A binder at this site must cover a greasy helical surface while accommodating the charged side chains around it. The target is a carrier domain-containing protein from Brevibacillus, on which Ile49, Ile51, Met52, Leu55 and Val56 lie beside Glu53, Glu59, Lys60 and an acidic loop. The structures and binding effects described here are predictions, not measurements.

Target sequence: MGTTNSADYGLVIKNDLAEIIKSHYGQEVDPASISNDLDIIKQYNLDSIVIMELLVTIEKRFDIQIEDDELSSELVRTIHTVVTYIQSKKR

Starting nanobody: QVQLQESGGGLVQAGGSLRLSCAASGTTSILDAMGWYRQAPGKERELVAGINSGRYAKYADSVKSRFTISRDNAKNTVYLQMNSLKPEDTAVYYCAALLLGPELYMYWGQGTQVTVSS

Folding the sequences together gives this model.
């Protein structure tokens, strides 16, 4: 029986991000190469459509609802920030 | 604050066309992304098309060449022209929008039904 932790959430999000980047930009990204503290917006030049799709994917993947006043412009900047937010919604 | 109002849904025969509109109110800021998602009964919500403030557009593979997204930045309004409609396009279509300001805001409309009869 496996144990779920923040590293598991991070890997799931990295996989989702890599697929979104491939779908929208045609760029192959190895999910394992994405550092948790990497500025993913700057590194992959994410446009607002891709950011919107990432947020929708996170809500669905983790069965959460991102509320308007809970978000900051930094939420999606790193894997770490996204994982921290998801953990706050799950506990 | 921001509210999204969809219009233009309805019943149409296969091969027909519909044009959806979604107007954003409650902000003077140009929304950084606007788009359409759809959800059919028993299926997951999926992106149909998105467009940024610079009018760069992306489409789901299933709707490429048949659907066209556009926007009027002055009106904060997004449009989806749907041509050559198929029964599998039947779904509730939701308008979505993203504002990237000092805070990040994501907004959803209430949805509009599109039904394509064979």
């Amino acid at each position: 029986m496996g144990t779920t932790n923040s590293a598991d959430y991070g890997l799931v999000i990295k996989n989702d991000l890599a697929e979104i980047i491939k779908s929208h930009y045609g760029q192959e990204v190895d999910p394992a190469s994405i550092s948790n503290d990497l500025d993913i917006i700057k590194q992959y030049n994410l446009d607002s459509i891709v950011i919107m799709e990432l947020l929708v994917t996170i809500e669905k993947r983790f069965d959460i609802q991102i509320e308007d006043d809970e978000l900051s412009s930094e939420l999606v900047r790193t894997i770490h920030t996204v994982v921290t937010y998801i953990q706050s919604k799950k506990r | 604050q921001v509210q999204l109002q969809e219009s233009g849904g309805g019943l149409v025969q296969a091969g027909g066309s519909l044009r959806l509109s979604c107007a954003a109110s409650g902000t003077t800021s140009i929304l950084d992304a606007m788009g359409w998602y759809r959800q059919a009964p028993g299926k997951e919500r999926e992106l149909v098309a998105g467009i940024n403030s610079g009018r760069y557009a992306k489409y789901a593979d299933s709707v490429k060449s048949r659907f066209t997204i556009s926007r009027d930045n002055a009106k904060n309004t997004v449009y989806l022209q749907m041509n050559s409609l198929k029964p599998e396009d039947t779904a509730v279509y939701y308008c979505a929008a993203l504002l990237l300001g000092p805070e990040l805001y994501m907004y959803w409309g209430q949805g509009t039904q599109v039904t394509v009869s064979s």

Numbering runs sequentially along each chain, not by an antibody scheme, and residues belong to the nanobody unless assigned to the target. Each round modifies the template, the best design so far, and changes are kept only where stated.

Round 1 combines p.Gly50Leu and p.Leu100Thr, and predicted affinity declines. In the template, Gly50 of CDR2 grazes target Ile49, while Leu100 of CDR3 rests against target Ser48 and Ile51. The variant cannot be placed reliably, so its contacts are unknown; crowding at position 50 and lost nonpolar surface at 100 are both plausible causes.

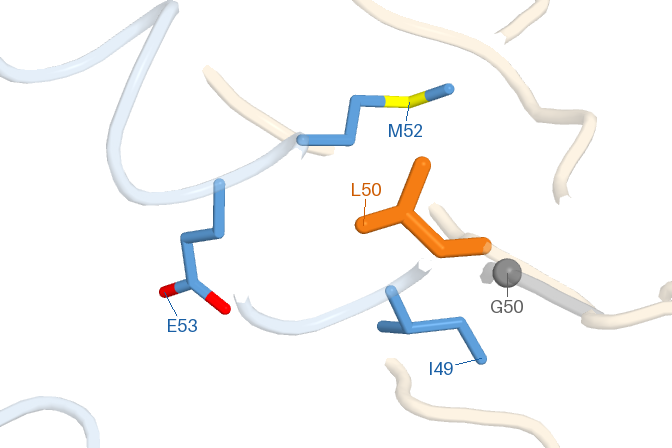
p.Gly50Leu near target Ile49, Met52 and Glu53, with the old residue gray, the new one orange and target residues blue. Only one of the repeated predictions is pictured each time, with dashes for its possible hydrogen bonds; the discussion ignores those that don't recur across predictions.

In silico, p.Gly50His, p.Ile51Val and p.Leu98Lys (round 2) should lower affinity sharply. No dependable binding mode emerges. Gly50 and Ile51 only brush target Ile49, but Leu98 of CDR3 lies against target Ser48, Ile51 and Met52, where a lysine charge would probably be costly to bury.

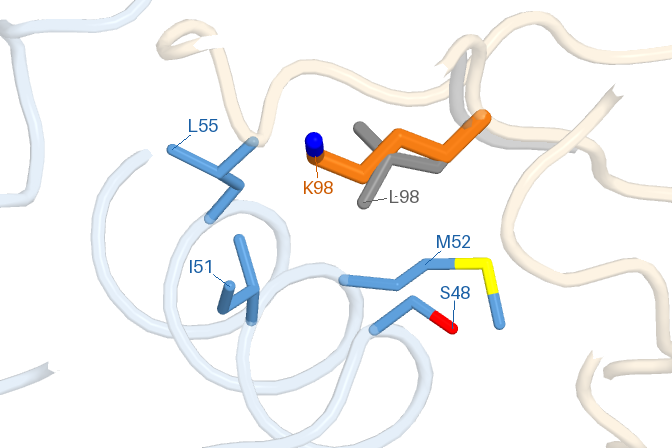
p.Leu98Lys overlaid on the template pose, with target Ser48, Ile51, Met52 and Leu55.

Round 3 yields mutant p.Gly50Pro, p.Leu98Ala, p.Leu104Ile; predicted binding is greatly diminished, with no credible placement. Proline may distort the CDR2 strand, and alanine would leave much of the Leu98 site empty. Isoleucine reshapes the CDR3 side chain that meets target Leu55 and Leu71, but the three effects cannot be separated.

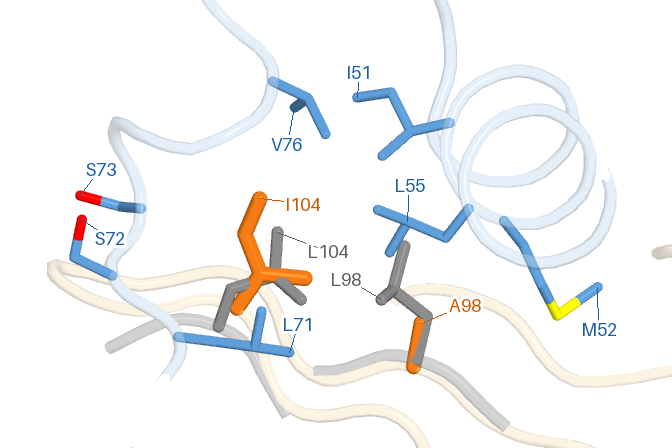
p.Leu104Ile and p.Leu98Ala overlaid on the template pose, with target Ile51, Met52, Leu55 and Leu71.

Introduced in round 4, p.Ala33Tyr and p.Ile51Leu are together about neutral for modelled binding. Tyr33 in CDR1 keeps alanine's contacts with target Ser48, Ile49 and Met52, and position 51 stays peripheral. Lys58 gains a hydrogen bond to target Ser23, and Met106 and Trp108 reach target Met52. These gains may be offset as Tyr37 loses its hydrogen bond to target Glu53 and Tyr105 leaves target Asp68.

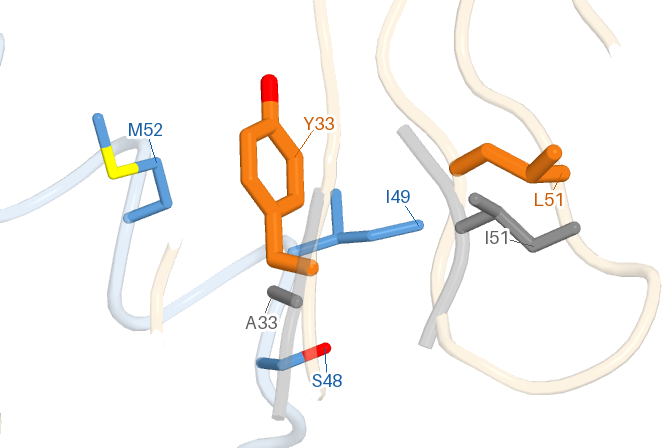
p.Ala33Tyr and p.Ile51Leu with target Ser48, Ile49 and Met52.

The computed outcome for p.Gly50Glu with p.Tyr105Pro (round 5), relative to the template, is a large loss. The complex is too uncertain to interpret. Glutamate would bring bulk and charge near target Ile49, while proline removes the ring touching target Asp68 and constrains CDR3. Every Gly50 replacement so far accompanies a loss, suggesting limited room, although none is tested alone.

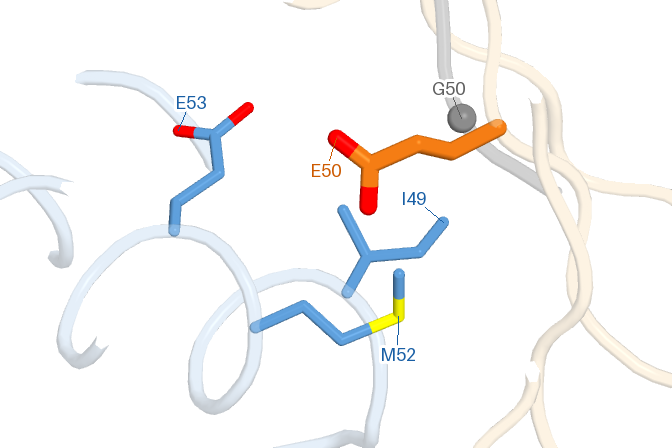
p.Gly50Glu with target Ile49, Met52 and Glu53.

For the p.Ala33Thr, p.Leu98Ile variant of round 6, predicted affinity falls steeply, and no clear arrangement is found. Both original residues contact target Ser48 and Met52. Since tyrosine is tolerated at 33, size alone is an unlikely explanation; branching close to the backbone may fit poorly at either position.

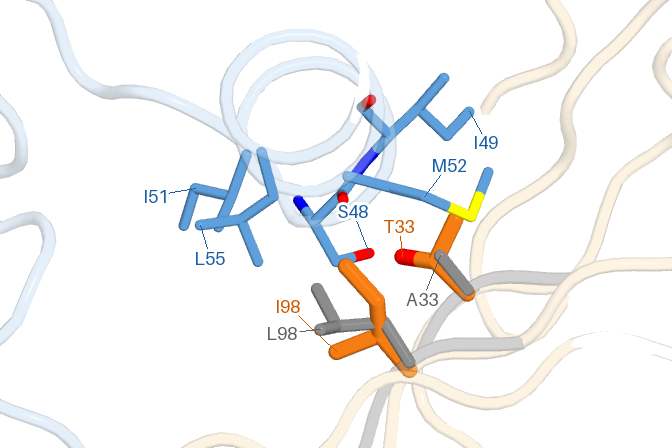
p.Ala33Thr and p.Leu98Ile overlaid on the template pose, with target Ser48, Ile49, Ile51 and Met52.

In round 7, p.Ile51Pro and p.Ala96Gly are expected to weaken binding severely, leaving the orientation unresolved. Ile51 and Ala96, at the base of CDR3, merely skim target Ile49 and Met52, respectively. Such slight contacts do not explain the loss, which may instead reflect disturbed strands beneath the loops.

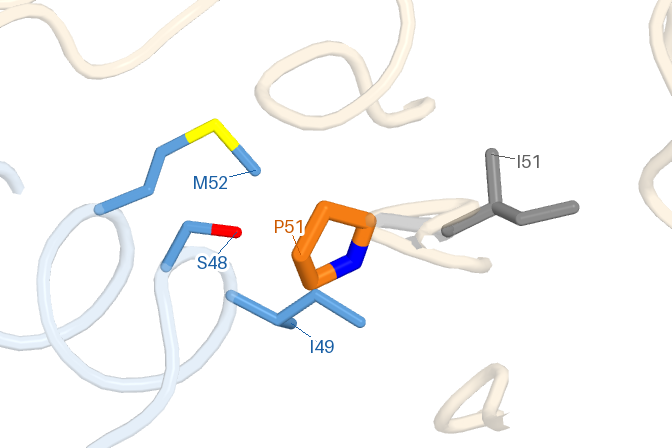
p.Ile51Pro overlaid on the template pose, with target Ser48, Ile49 and Met52.

Round 8 gives mutant p.Asp32Gln, p.Pro102Asn; modelled binding is essentially preserved. Gln32 in CDR1 retains the hydrogen bond to target Ser48, which involves backbone and so may tolerate the swap. Asn102 in CDR3 loses proline's hydrogen bond to target Ser73, while Met106 gains contact with target Met52.

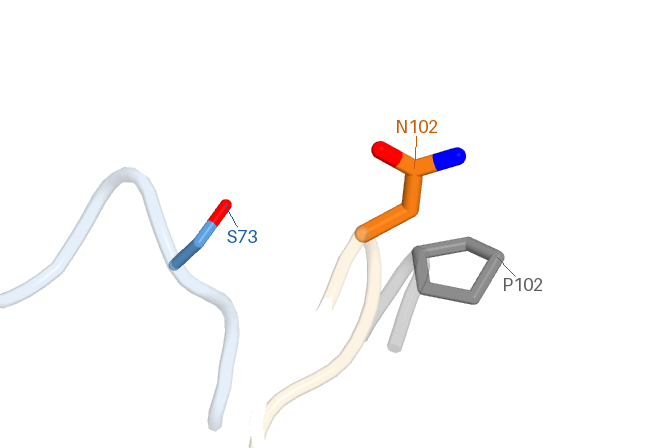
p.Pro102Asn beside target Ser73.

Introduced in round 9, p.Asp32Glu, p.Ile51Trp and p.Lys58Thr are a predicted setback, without a trustworthy complex. Lys58 of CDR2 normally lies along target His24 and Ile49 and hydrogen-bonds to the backbone of that histidine, a reach threonine probably lacks. Bulk at 51 or the longer acid at 32 could also contribute.

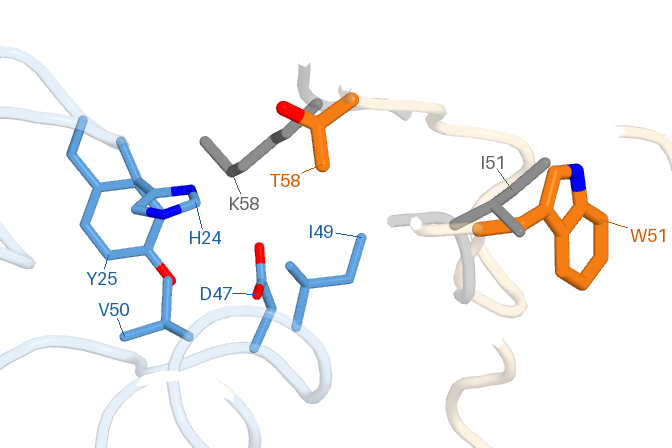
p.Lys58Thr and p.Ile51Trp with target His24, Tyr25, Asp47 and Ile49.

For p.Leu104Ile with p.Tyr105Ser (round 10), the computed outcome is a gain. Where leucine touches target Leu55 and Leu71, Ile104 fits against target Leu71, Ser72, Ser73 and Val76 and forms a main-chain hydrogen bond with that Leu71. Ser105 gives up the contact with target Asp68. The pair apparently seats CDR3 better, which suggests that the loss in round 3 stems from the other changes. Both enter the template.

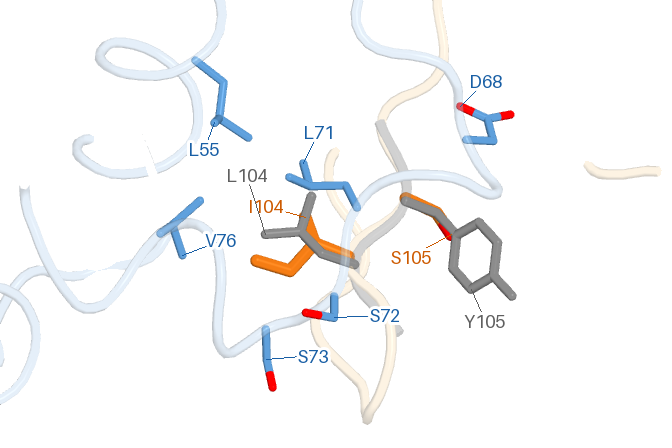
p.Leu104Ile and p.Tyr105Ser with target Leu55, Asp68, Leu71, Ser73 and Val76.

For the p.Asp32Lys, p.Ala97Thr, p.Ile104Ser variant of round 11, predicted affinity drops markedly, and placement is unreliable. Serine would strip away the nonpolar bulk against target Leu71 and Val76. Charge reversal beside target Ser48 and enlargement of Ala97, a CDR3 residue grazing target Met52, may add to the loss.

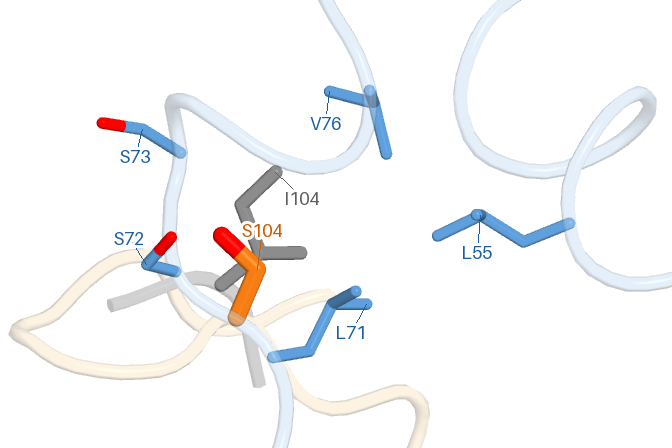
p.Ile104Ser overlaid on the template pose, with target Leu55, Leu71 and Val76.

In silico, p.Leu98Ala and p.Ile104Tyr (round 12) should reduce affinity considerably. No convincing complex forms in the model. Alanine again withdraws cover from target Ile51 and Met52, and tyrosine may be too large for the isoleucine's niche beside target Leu71.

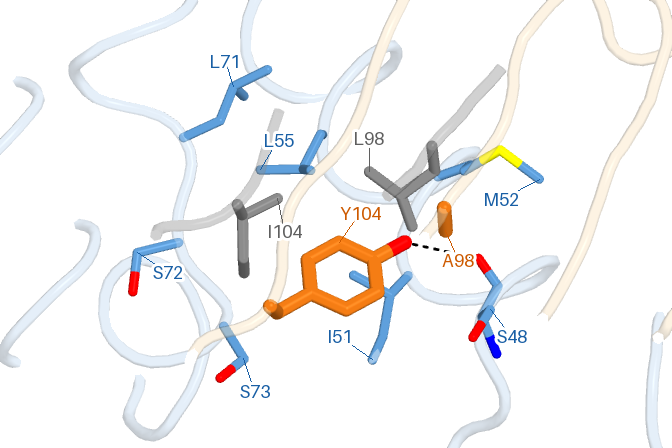
p.Ile104Tyr and p.Leu98Ala with target Ile51, Met52, Leu55 and Leu71.

Round 13 produces mutant p.Asn52Ile, p.Glu103Trp, p.Met106Asn; predicted binding is strongly diminished and its geometry undefined. Asn52 of CDR2 contacts target Ile49, and Glu103 of CDR3 skirts the target's acidic loop. Met106, also in CDR3, covers target Leu55 and Val56, which a short polar amide would probably suit poorly.

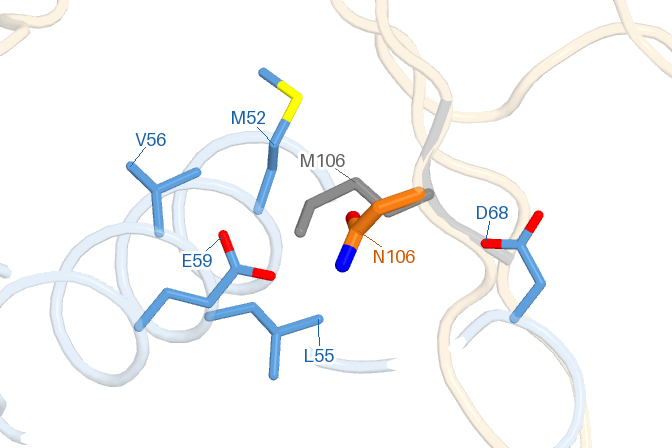
p.Met106Asn overlaid on the template pose, with target Met52, Leu55, Val56 and Glu59.

Introduced in round 14, p.Glu103Leu and p.Met106Leu are a predicted improvement. Leu103 settles against target Asp69 and Ser72, which glutamate only brushes, plausibly because repulsion from the acidic loop is relieved. Leu106 keeps a nonpolar contact with target Val56, though no longer with target Leu55. Both are kept, and their shares of the gain are unknown.

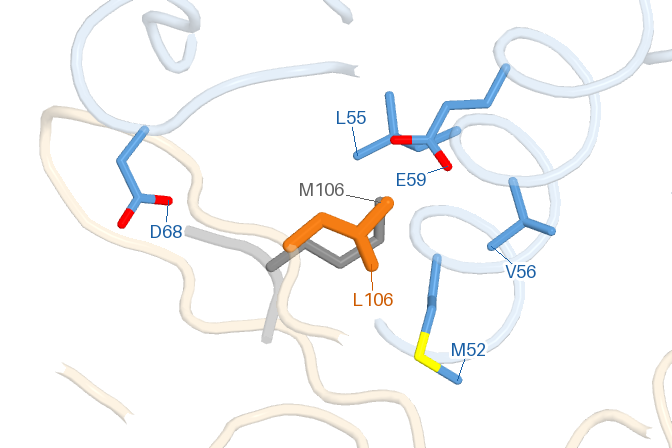
p.Met106Leu with target Met52, Leu55, Val56 and Glu59.

The computed outcome for p.Arg55Gly, p.Leu99Arg and p.Tyr107Asn (round 15) is a gain over the template. Positions 55 in CDR2 and 99 in CDR3 make no persistent target contact before or after, and Asn107 retains only a trace of tyrosine's contact with target Asp68. Ile104 now reaches target Leu55, while Leu98 loses target Ser48. The contacts do not clearly explain the gain; loop adjustment or arginine's attraction to the acidic target may contribute. All three are kept.

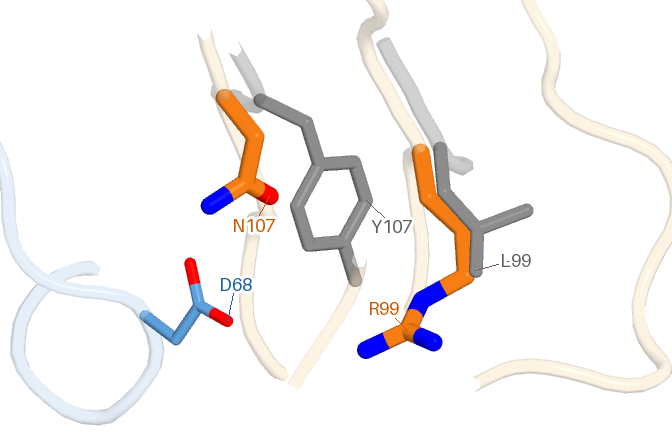
p.Tyr107Asn and p.Leu99Arg with target Asp68.

For the p.Asn52Glu, p.Ala97Pro, p.Pro102Ala variant of round 16, predicted affinity declines sharply, with no well-defined complex. Pro102 shares a main-chain hydrogen bond with target Ser73, but its replacement is tolerated in round 8. Charge against target Ile49 or proline near the base of CDR3 therefore seems the likelier cause.

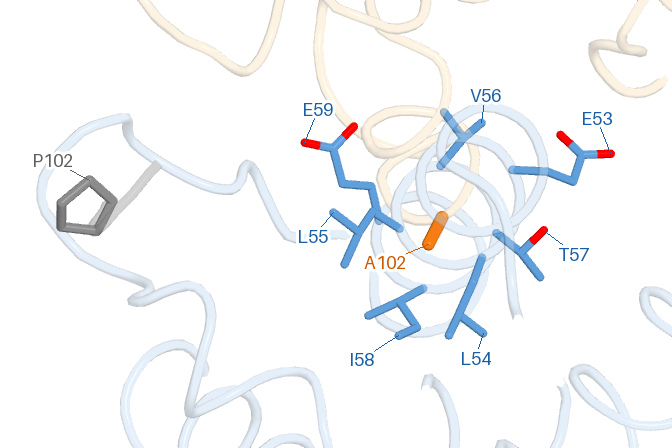
p.Pro102Ala overlaid on the template pose, with target residues Glu53 through Glu59.

The best design is the round 15 template, which has a confidently modelled interface and is predicted to bind far better than the starting nanobody.

Final sequence: QVQLQESGGGLVQAGGSLRLSCAASGTTSILDAMGWYRQAPGKERELVAGINSGGYAKYADSVKSRFTISRDNAKNTVYLQMNSLKPEDTAVYYCAALRLGPLISLNWGQGTQVTVSS

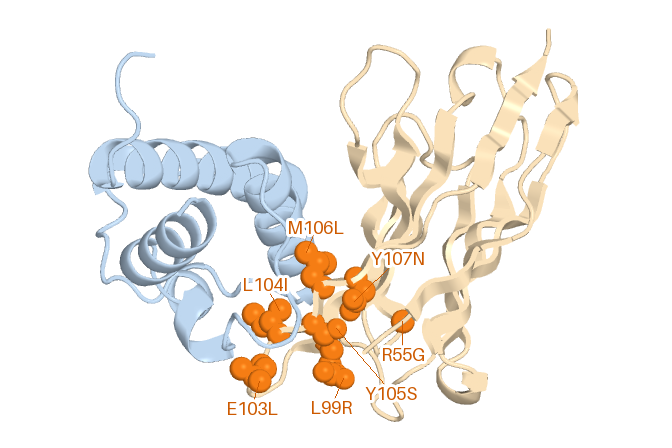
The final complex, with the target pale blue, the nanobody pale orange and side chains that differ from the start as orange spheres.

The predictions favor nonpolar cover for the target's helical face: Leu98 and Leu100 against target Ile51, Ala33 and Leu98 against target Met52, and Leu106 and framework Trp108 against target Val56. They favor isoleucine at 104, between target Leu55, Leu71 and Val76, and leucine at 103 beside the acidic loop, with the CDR3 backbone hydrogen-bonded to target Leu71 and Ser73. Polar partners line the rim, where Asp32, Tyr37 and Trp108 hydrogen-bond to target Ser48, Glu53 and Glu59, and Glu44 and Lys58 form salt bridges with target Lys60 and Asp47, respectively.

The predictions disfavor replacing Gly50, Asn52 or Leu98, shortening Lys58, putting serine or tyrosine at 104 or a polar residue at 106, and adding proline near the loop bases. Because every variant carries several changes, each single-position preference remains an inference.